# Substitutions in a minibinder against a thioredoxin domain-containing protein

The target is a thioredoxin domain-containing protein from Bacillales.

Target sequence: MKEWSKEDINEVLKKEGVTVLYFYTPLCGTCQVAGKMISIVEHLVDEIPFGKADLNYFPKLAEYFSIESVPCLLIIKDGQVYEKVYAFKSVPDLLTLIQKYIND

Starting binder sequence: NSYVEEVVPAFERFVYRRKRLSRRARRKARRLAELVKKLLEEAENEEEARFIVEQVIEVMYREFLQ

Predicted starting complex, target first:
């Protein structure tokens, strides 16, 4: 999963389609497992972009998206946030959730 | 680790023996197997490795066996 810059994230917010944006921090223990789960989903859903960003470098975006903790996955469609996920229960559940927005 | 030595080869054999899969689906499954090998090598403990294997088995069933 590619690390996204501020410019990458800004471009994602401008374009049409579905995007997955994952926020983490290096010292977040549960982010390691969540990141691995999201990487599995990325390999299965190859028609949309996935990216990650260290939330420490994005305090304005954290405020804008009202991100309360990490790990946090956003599903963005046509520049709008439709899902904000903090609980990573299973890869199949995450896959189903993302596919819901792709197939609409 | 024992999960890497046992699970990854079994998964690869399973994928290669599935003759009903398209060439694209086989390539995707192969890339997934390579990712899983890496994730299991990076796992901090057996509990994490087991969790990753369980997640992959569940999603393989949904994506490649139906």
């Amino acid at each position: 999963m590619k690390e996204w810059s501020k410019e990458d994230i800004n471009e994602v917010l401008k374009k049409e389609g579905v995007t997955v944006l994952y926020f983490y921090t290096p010292l977040c223990g549960t982010c390691q497992v969540a990141g691995k789960m999201i990487s599995i989903v990325e390999h299965l859903v190859d028609e949309i972009p996935f990216g990650k960003a260290d939330l420490n470098y994005f305090p304005k975006l954290a405020e804008y998206f009202s991100i309360e903790s990490v790990p946090c996955l956003l599903i963005i469609k046509d520049g709008q946030v439709y899902e904000k996920v903090y609980a990573f229960k299973s890869v199949p559940d995450l896959l189903t959730l993302i596919q819901k927005y792709i197939n609409d | 680790n024992s999960y890497v030595e046992e699970v990854v080869p079994a998964f690869e054999r399973f994928v290669y023996r599935r003759k009903r899969l398209s060439r694209r689906a086989r390539r995707k499954a192969r890339r997934l197997a390579e990712l899983v090998k890496k994730l299991l090598e990076e796992a901090e403990n057996e509990e994490e490795a087991r969790f990753i294997v369980e997640q992959v088995i569940e999603v393989m069933y949904r994506e490649f066996l139906q």

All structures and effects on binding here come from a model's assessment of the interface, not from measurement.

## 1. Candidate K28A+A43S+E58L

In the starting binder, K28 on helix 2 lies against target L44 and hydrogen-bonds to its backbone. Loop residue A43 grazes target K36, and E58 on helix 3 rests on target P92.

Predicted binding is essentially unchanged, so the starting design remains the baseline. A28 loses contact, while S43 and L58 keep the same neighbors. Binder I52, V56 and V59 gain packing against target K36, I40 and P92, respectively, which may offset the loss.

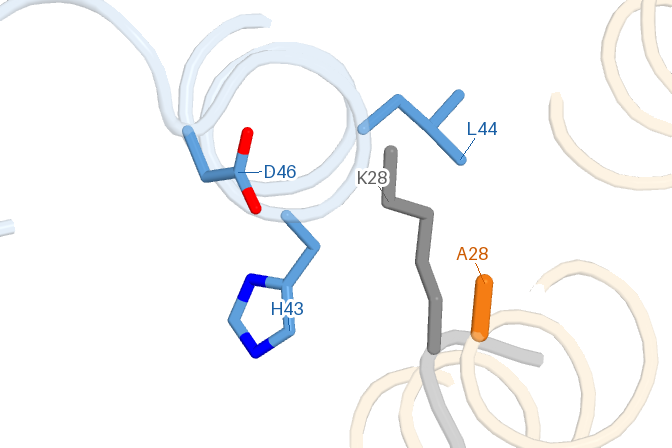
K28A near target H43, L44 and D46, with the old side chain gray, the new one orange and target residues blue. Each close-up shows one of several predicted models, with close polar atoms joined by dashes; the description keeps to bonds found in a majority of the models.

## 2. Candidate F51Y

F51, on binder helix 3, sits against target V33 and M37. Adding a hydroxyl to its ring is predicted to weaken binding, and F51 stays.

Y51 touches the same residues, while binder R62 gains a hydrogen bond to target Q99 and stops packing against target P92. The nonpolar patch probably offers little to repay the cost of stripping water from a hydroxyl.

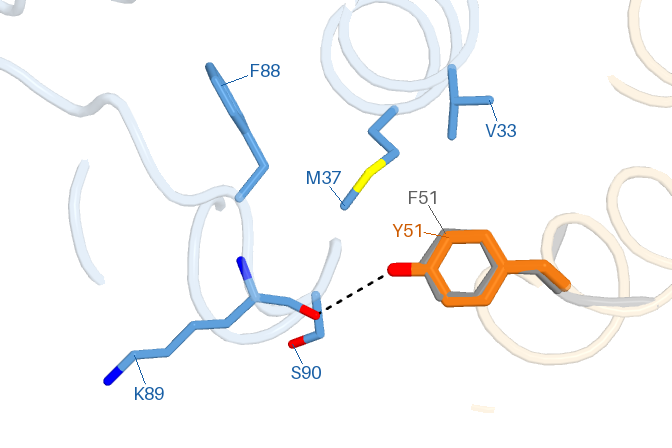
F51Y beside target V33, M37, F88, K89 and S90.

## 3. Candidate L35R+E48R+F51V

L35 on binder helix 2 nestles against target S39, I40 and H43. On helix 3, E48 touches target V33 and forms a salt bridge with target K36, while F51 covers target V33 and M37.

Predicted binding is greatly reduced, and the candidate is dropped. The binder cannot be placed reliably, so its new contacts are unknown. Charge at a hydrophobic site, repulsion from target K36 and loss of the aromatic ring could each contribute.

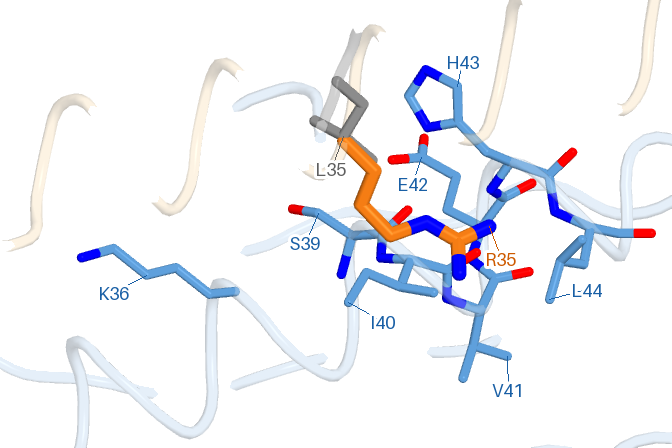
L35R laid onto the earlier design's pose, near target S39, I40 and H43.

## 4. Candidate L32F+A43L+E48K

Binder L32, on helix 2, lightly brushes target I40 and L44. A43 in the loop just reaches target K36, the salt-bridge partner of binder E48.

These substitutions are predicted to weaken binding sharply, and the baseline stands. No dependable arrangement of the complex emerges. As in candidate 3, a positive charge near target K36 may be unfavorable, though the bulkier F32 and L43 could also crowd the interface.

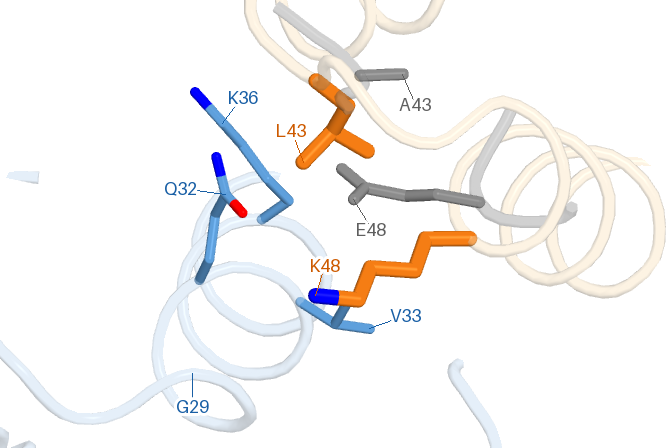
E48K+A43L with target G29, Q32, V33 and K36.

## 5. Candidate K28S+E63L+F64M

Binder K28 contacts target L44 through packing and a hydrogen bond. At the end of helix 3, E63 leans on target L95 and F64 on target L44.

Predicted binding is reduced, so none is kept. S28 only skims target H43, L63 skims target L44 and L95, and M64 makes no lasting contact. Binder V59 picks up target P92, but looser packing around target L44 and L95 seems to outweigh that gain.

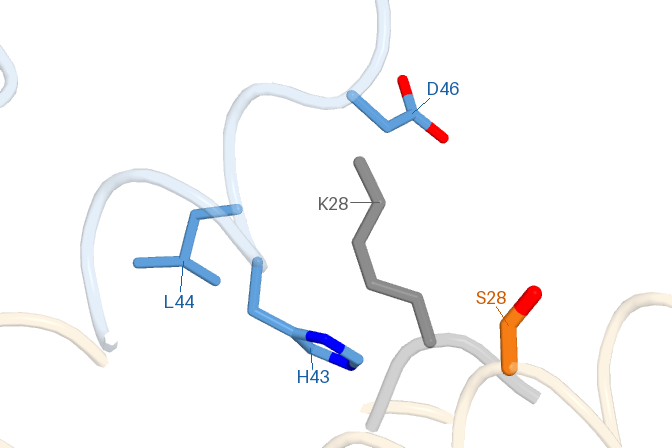
K28S next to target H43, L44 and D46.

## 6. Candidate R24N

R24 on binder helix 2 forms a salt bridge with target D46. With the shorter, neutral asparagine, predicted binding is about the same, and the baseline keeps R24.

N24 has no persistent partner, and binder K28 no longer packs against target L44. The salt bridge appears to contribute little, as is common when water competes for the charges.

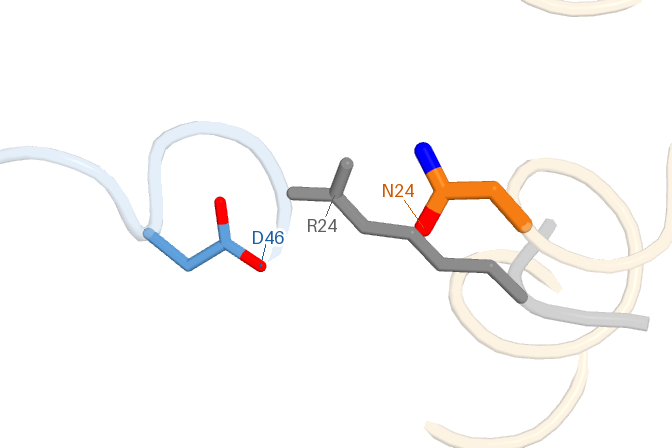
R24N and target D46.

## 7. Candidate Q55M+E58R+E63R

All of these sit on binder helix 3. Q55 fits against target S90 and V91 and hydrogen-bonds to the latter's backbone. E58 touches target P92, and E63 touches target L95.

The combination is predicted to weaken binding greatly and is discarded. The binder's placement becomes uncertain. Methionine cannot reproduce the glutamine's hydrogen bond, and the charge reversals may disturb the helix's own electrostatics, but these effects cannot be separated.

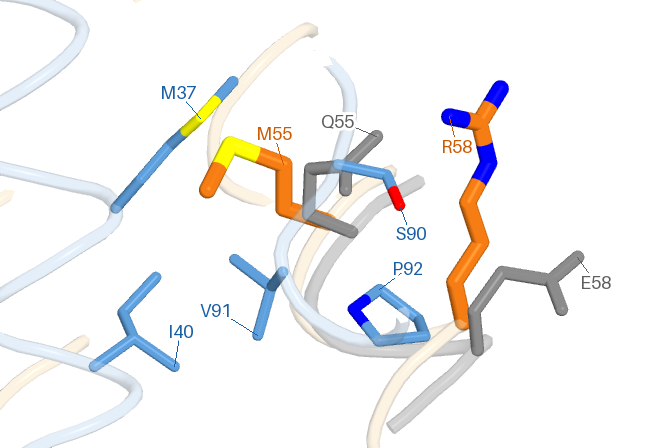
Q55M+E58R near target S90, V91 and P92.

## 8. Candidate A43T

A43, in the loop between binder helices 2 and 3, makes only glancing contact with target K36. With threonine, predicted binding is improved, and A43T enters the baseline.

T43 hydrogen-bonds to target K36. Farther away, the backbones of binder K28 and L32 gain hydrogen bonds to target H43, and K28 also packs against it. Binder L35 loses packing with target S39 and I40, and binder E48 loses its salt bridge. A small polar partner for the lysine plausibly helps helix 2 settle into a more favorable position.

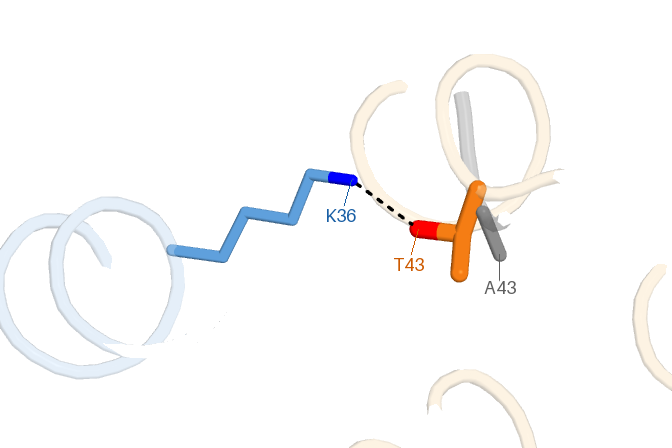
A43T beside target K36.

## 9. Candidate I52L

I52 on binder helix 3 lies against target K36. Its isomer leucine is predicted to weaken binding relative to the A43T baseline, so I52 stays.

L52 still meets target K36. Binder L35 regains target I40, while binder K28 loses its packing against target H43. These contacts do not clearly explain the result; isoleucine's branching may simply fit better.

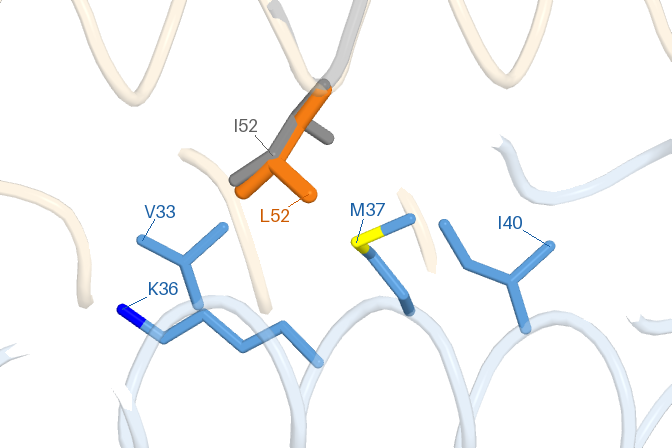
I52L among target V33, K36, M37 and I40.

## 10. Candidate K28G

Binder K28 now lies along target H43 and L44. Its backbone hydrogen-bonds to the histidine, and it also bonds to the leucine's backbone.

Predicted binding is greatly reduced, and lysine is retained. G28 holds no stable contact, and binder I52 loses target K36, although binder L35 and V56 gain target I40. Alanine is tolerated in candidate 1, albeit in another background, so glycine's tendency to loosen a helix may matter beyond the missing side chain.

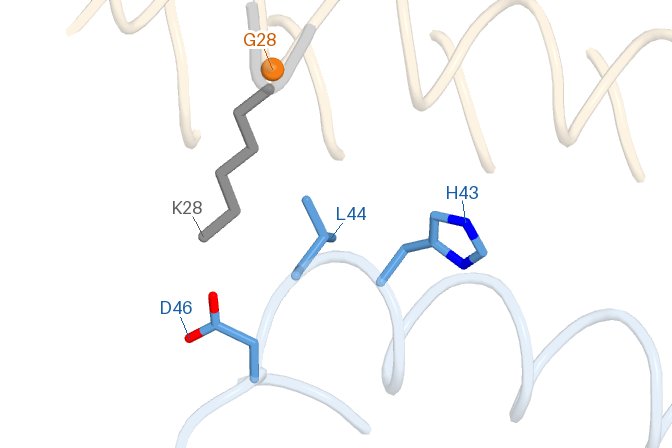
K28G with target H43, L44 and D46.

## 11. Candidate K28F+L39R+E42P

Along binder helix 2, K28 engages target H43 and L44, L39 rests against target K36 and I40, and the E42 backbone hydrogen-bonds to target K36.

Together these substitutions are predicted to weaken binding severely, leaving the baseline in place. The modelled complex is too uncertain to read contacts from. R39 may repel target K36, proline may distort the helix end, and phenylalanine lacks lysine's hydrogen-bonding group.

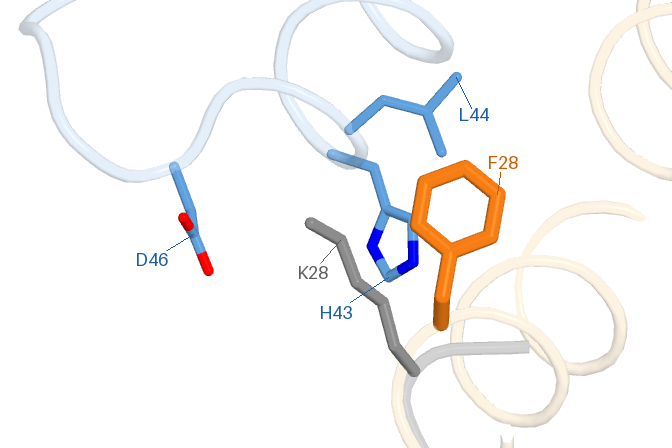
K28F laid onto the earlier design's pose, beside target H43, L44 and D46.

## 12. Candidate E5R+A29V+V56G

Neither E5 on binder helix 1 nor A29 on helix 2 consistently touches the target. V56 on helix 3 just grazes target I40.

Predicted binding is improved, and all three substitutions join A43T in the baseline. None of the new residues makes a lasting target contact. Binder L35 gains packing against target I40, while binder K28 loses packing against target H43. The helices may repack to present L35 better, but the contacts do not establish this or single out one substitution.

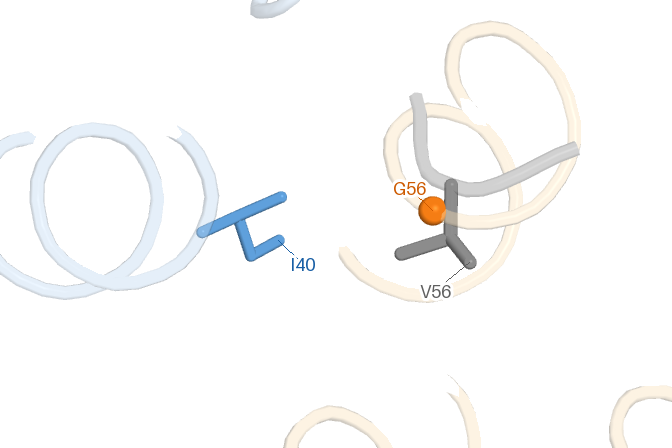
V56G near target I40.

## 13. Candidate A10R

A10 on binder helix 1 has no regular partner on the target. Arginine leaves predicted binding roughly unchanged and is not adopted.

R10 also stays out of contact, which probably explains the tolerance. Elsewhere, binder L39 gains target S39, and the binder K28 backbone loses its hydrogen bond to target H43.

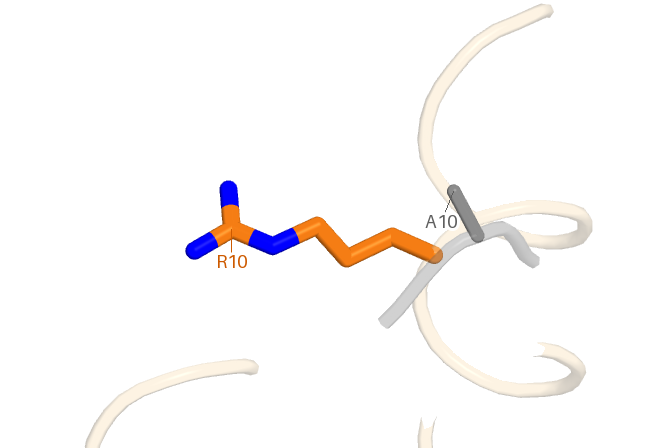
A10R, with no target residue close enough to be drawn.

## 14. Candidate E48W+Q55N+R62L

On binder helix 3, E48 touches target V33, and Q55 meets target S90 and V91, bonding to the valine's backbone. R62 lies over target P92 and hydrogen-bonds to its backbone and to target T96.

Predicted binding is sharply reduced, and the candidate is set aside. No trustworthy binding position is found. Asparagine may be too short to reach the target backbone, leucine cannot supply arginine's hydrogen bonds, and tryptophan may be too bulky.

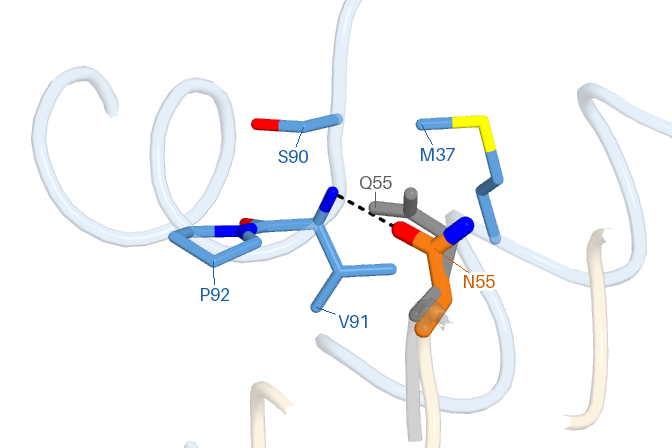
Q55N with target M37, S90, V91 and P92.

## 15. Candidate I52M+V59A+F64W

Also on binder helix 3, I52 contacts target K36, V59 sits among target L44, V91 and P92, and F64 meets target L44.

This set is predicted to weaken binding greatly and is not kept. The binder has no well-defined position on the target. Every replacement is nonpolar, so shape is the likelier problem: alanine could leave a gap, while methionine and tryptophan could fit poorly.

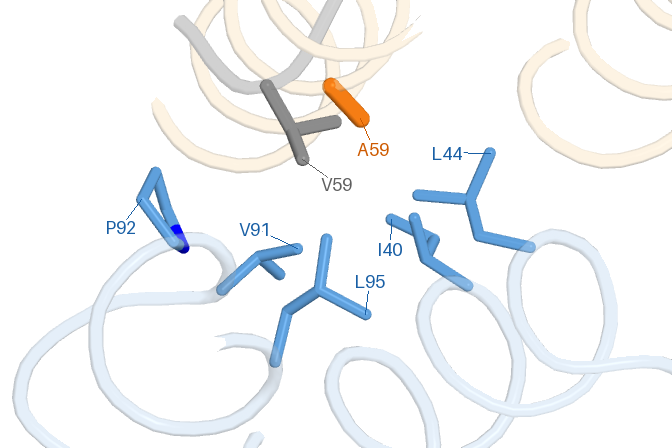
V59A amid target I40, L44, V91, P92 and L95.

## 16. Candidate L32M+F51R+E58V

Binder L32 on helix 2 rests against target H43 and bonds to it through its own backbone. On helix 3, F51 covers target V33 and M37, and E58 touches target P92.

Predicted binding is much reduced, so the baseline holds. M32 keeps its contacts and adds target L44, but R51 and V58 disengage. Binder E42 and T43 lose their hydrogen bonds to target K36, which now touches binder A49. Binder L35 trades target H43 for S39, and binder K28 bonds to the target H43 backbone. Given the F51Y result, a charge facing the nonpolar patch is a likely contributor, though it is not isolated here.

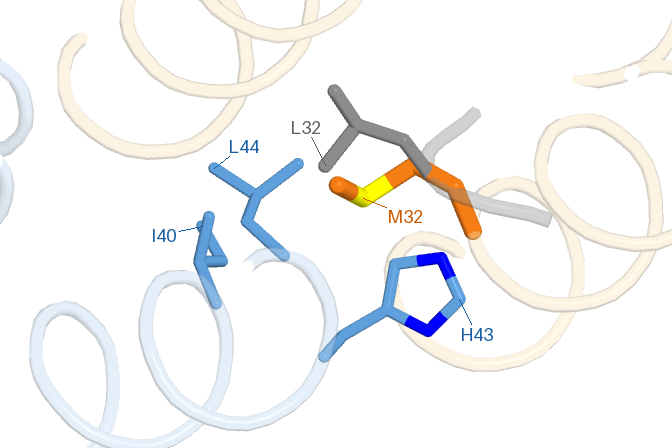
L32M beside target I40, H43 and L44.

## 17. Candidate L32H+L39Y+E42D

On binder helix 2, L32 engages target H43, L39 lies against target K36 and I40, and the E42 backbone bonds to target K36.

The substitutions are predicted to weaken binding greatly, and none is carried forward. The complex cannot be modelled with confidence. Polar rings may fit badly where the leucines sit, and aspartate favors a helix less than glutamate does.

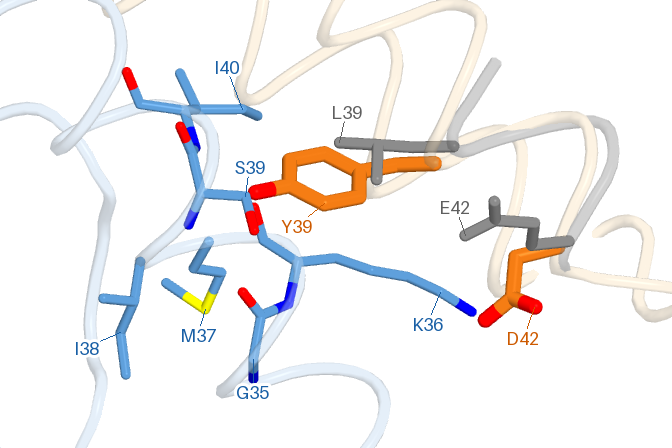
L39Y+E42D laid onto the earlier design's pose, near target K36, S39 and I40.

## The final design and what the predictions favor

The best design is candidate 12, which carries E5R+A29V+A43T+V56G. Its predicted binding is greatly improved over the start, and its interface is modelled with confidence.

Final binder sequence: NSYVREVVPAFERFVYRRKRLSRRARRKVRRLAELVKKLLEETENEEEARFIVEQGIEVMYREFLQ

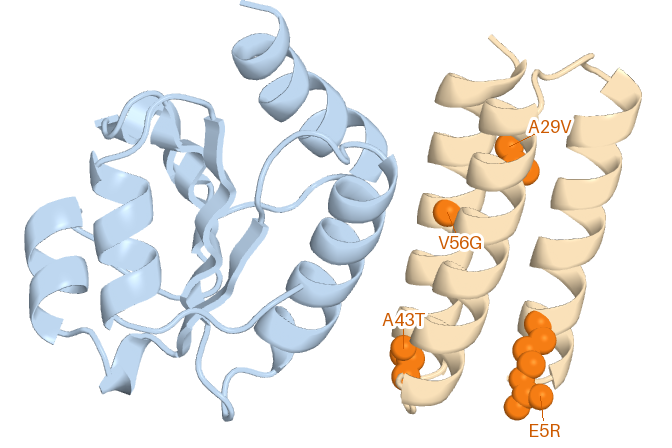
The whole final complex, with the target pale blue, the binder pale orange and side chains that differ from the start as orange spheres.

The predictions favor a closely fitted nonpolar face on binder helices 2 and 3. Binder F51 covers target V33 and M37, binder L35 and L39 meet target I40, and binder V59 and F64 meet target L44. Single substitutions support phenylalanine over tyrosine at position 51 and isoleucine over leucine at 52. Evidence for the other nonpolar positions comes only from combined changes.

Around that face, the predictions favor well-placed hydrogen bonds. The clearest case is threonine at binder position 43, facing target K36. The binder backbone at 28 and 32 bonds to target H43, so this stretch probably needs residues that keep it helical. The long polar side chains of binder Q55 and R62 reach the target backbone at V91 and P92 and appear worth keeping, although neither is changed alone. Salt bridges seem less important: the one from binder R24 is dispensable, and the one from binder E48 disappears in an improved candidate. Residues with little direct contact can also matter, as E5R+A29V+V56G shows as a group.

The predictions argue against glycine at binder position 28 and a polar or charged group at 51. Less directly, they disfavor positive charge at binder positions 35, 39 and 48, shrinking binder V59, and giving up the hydrogen bonds of binder Q55 and R62.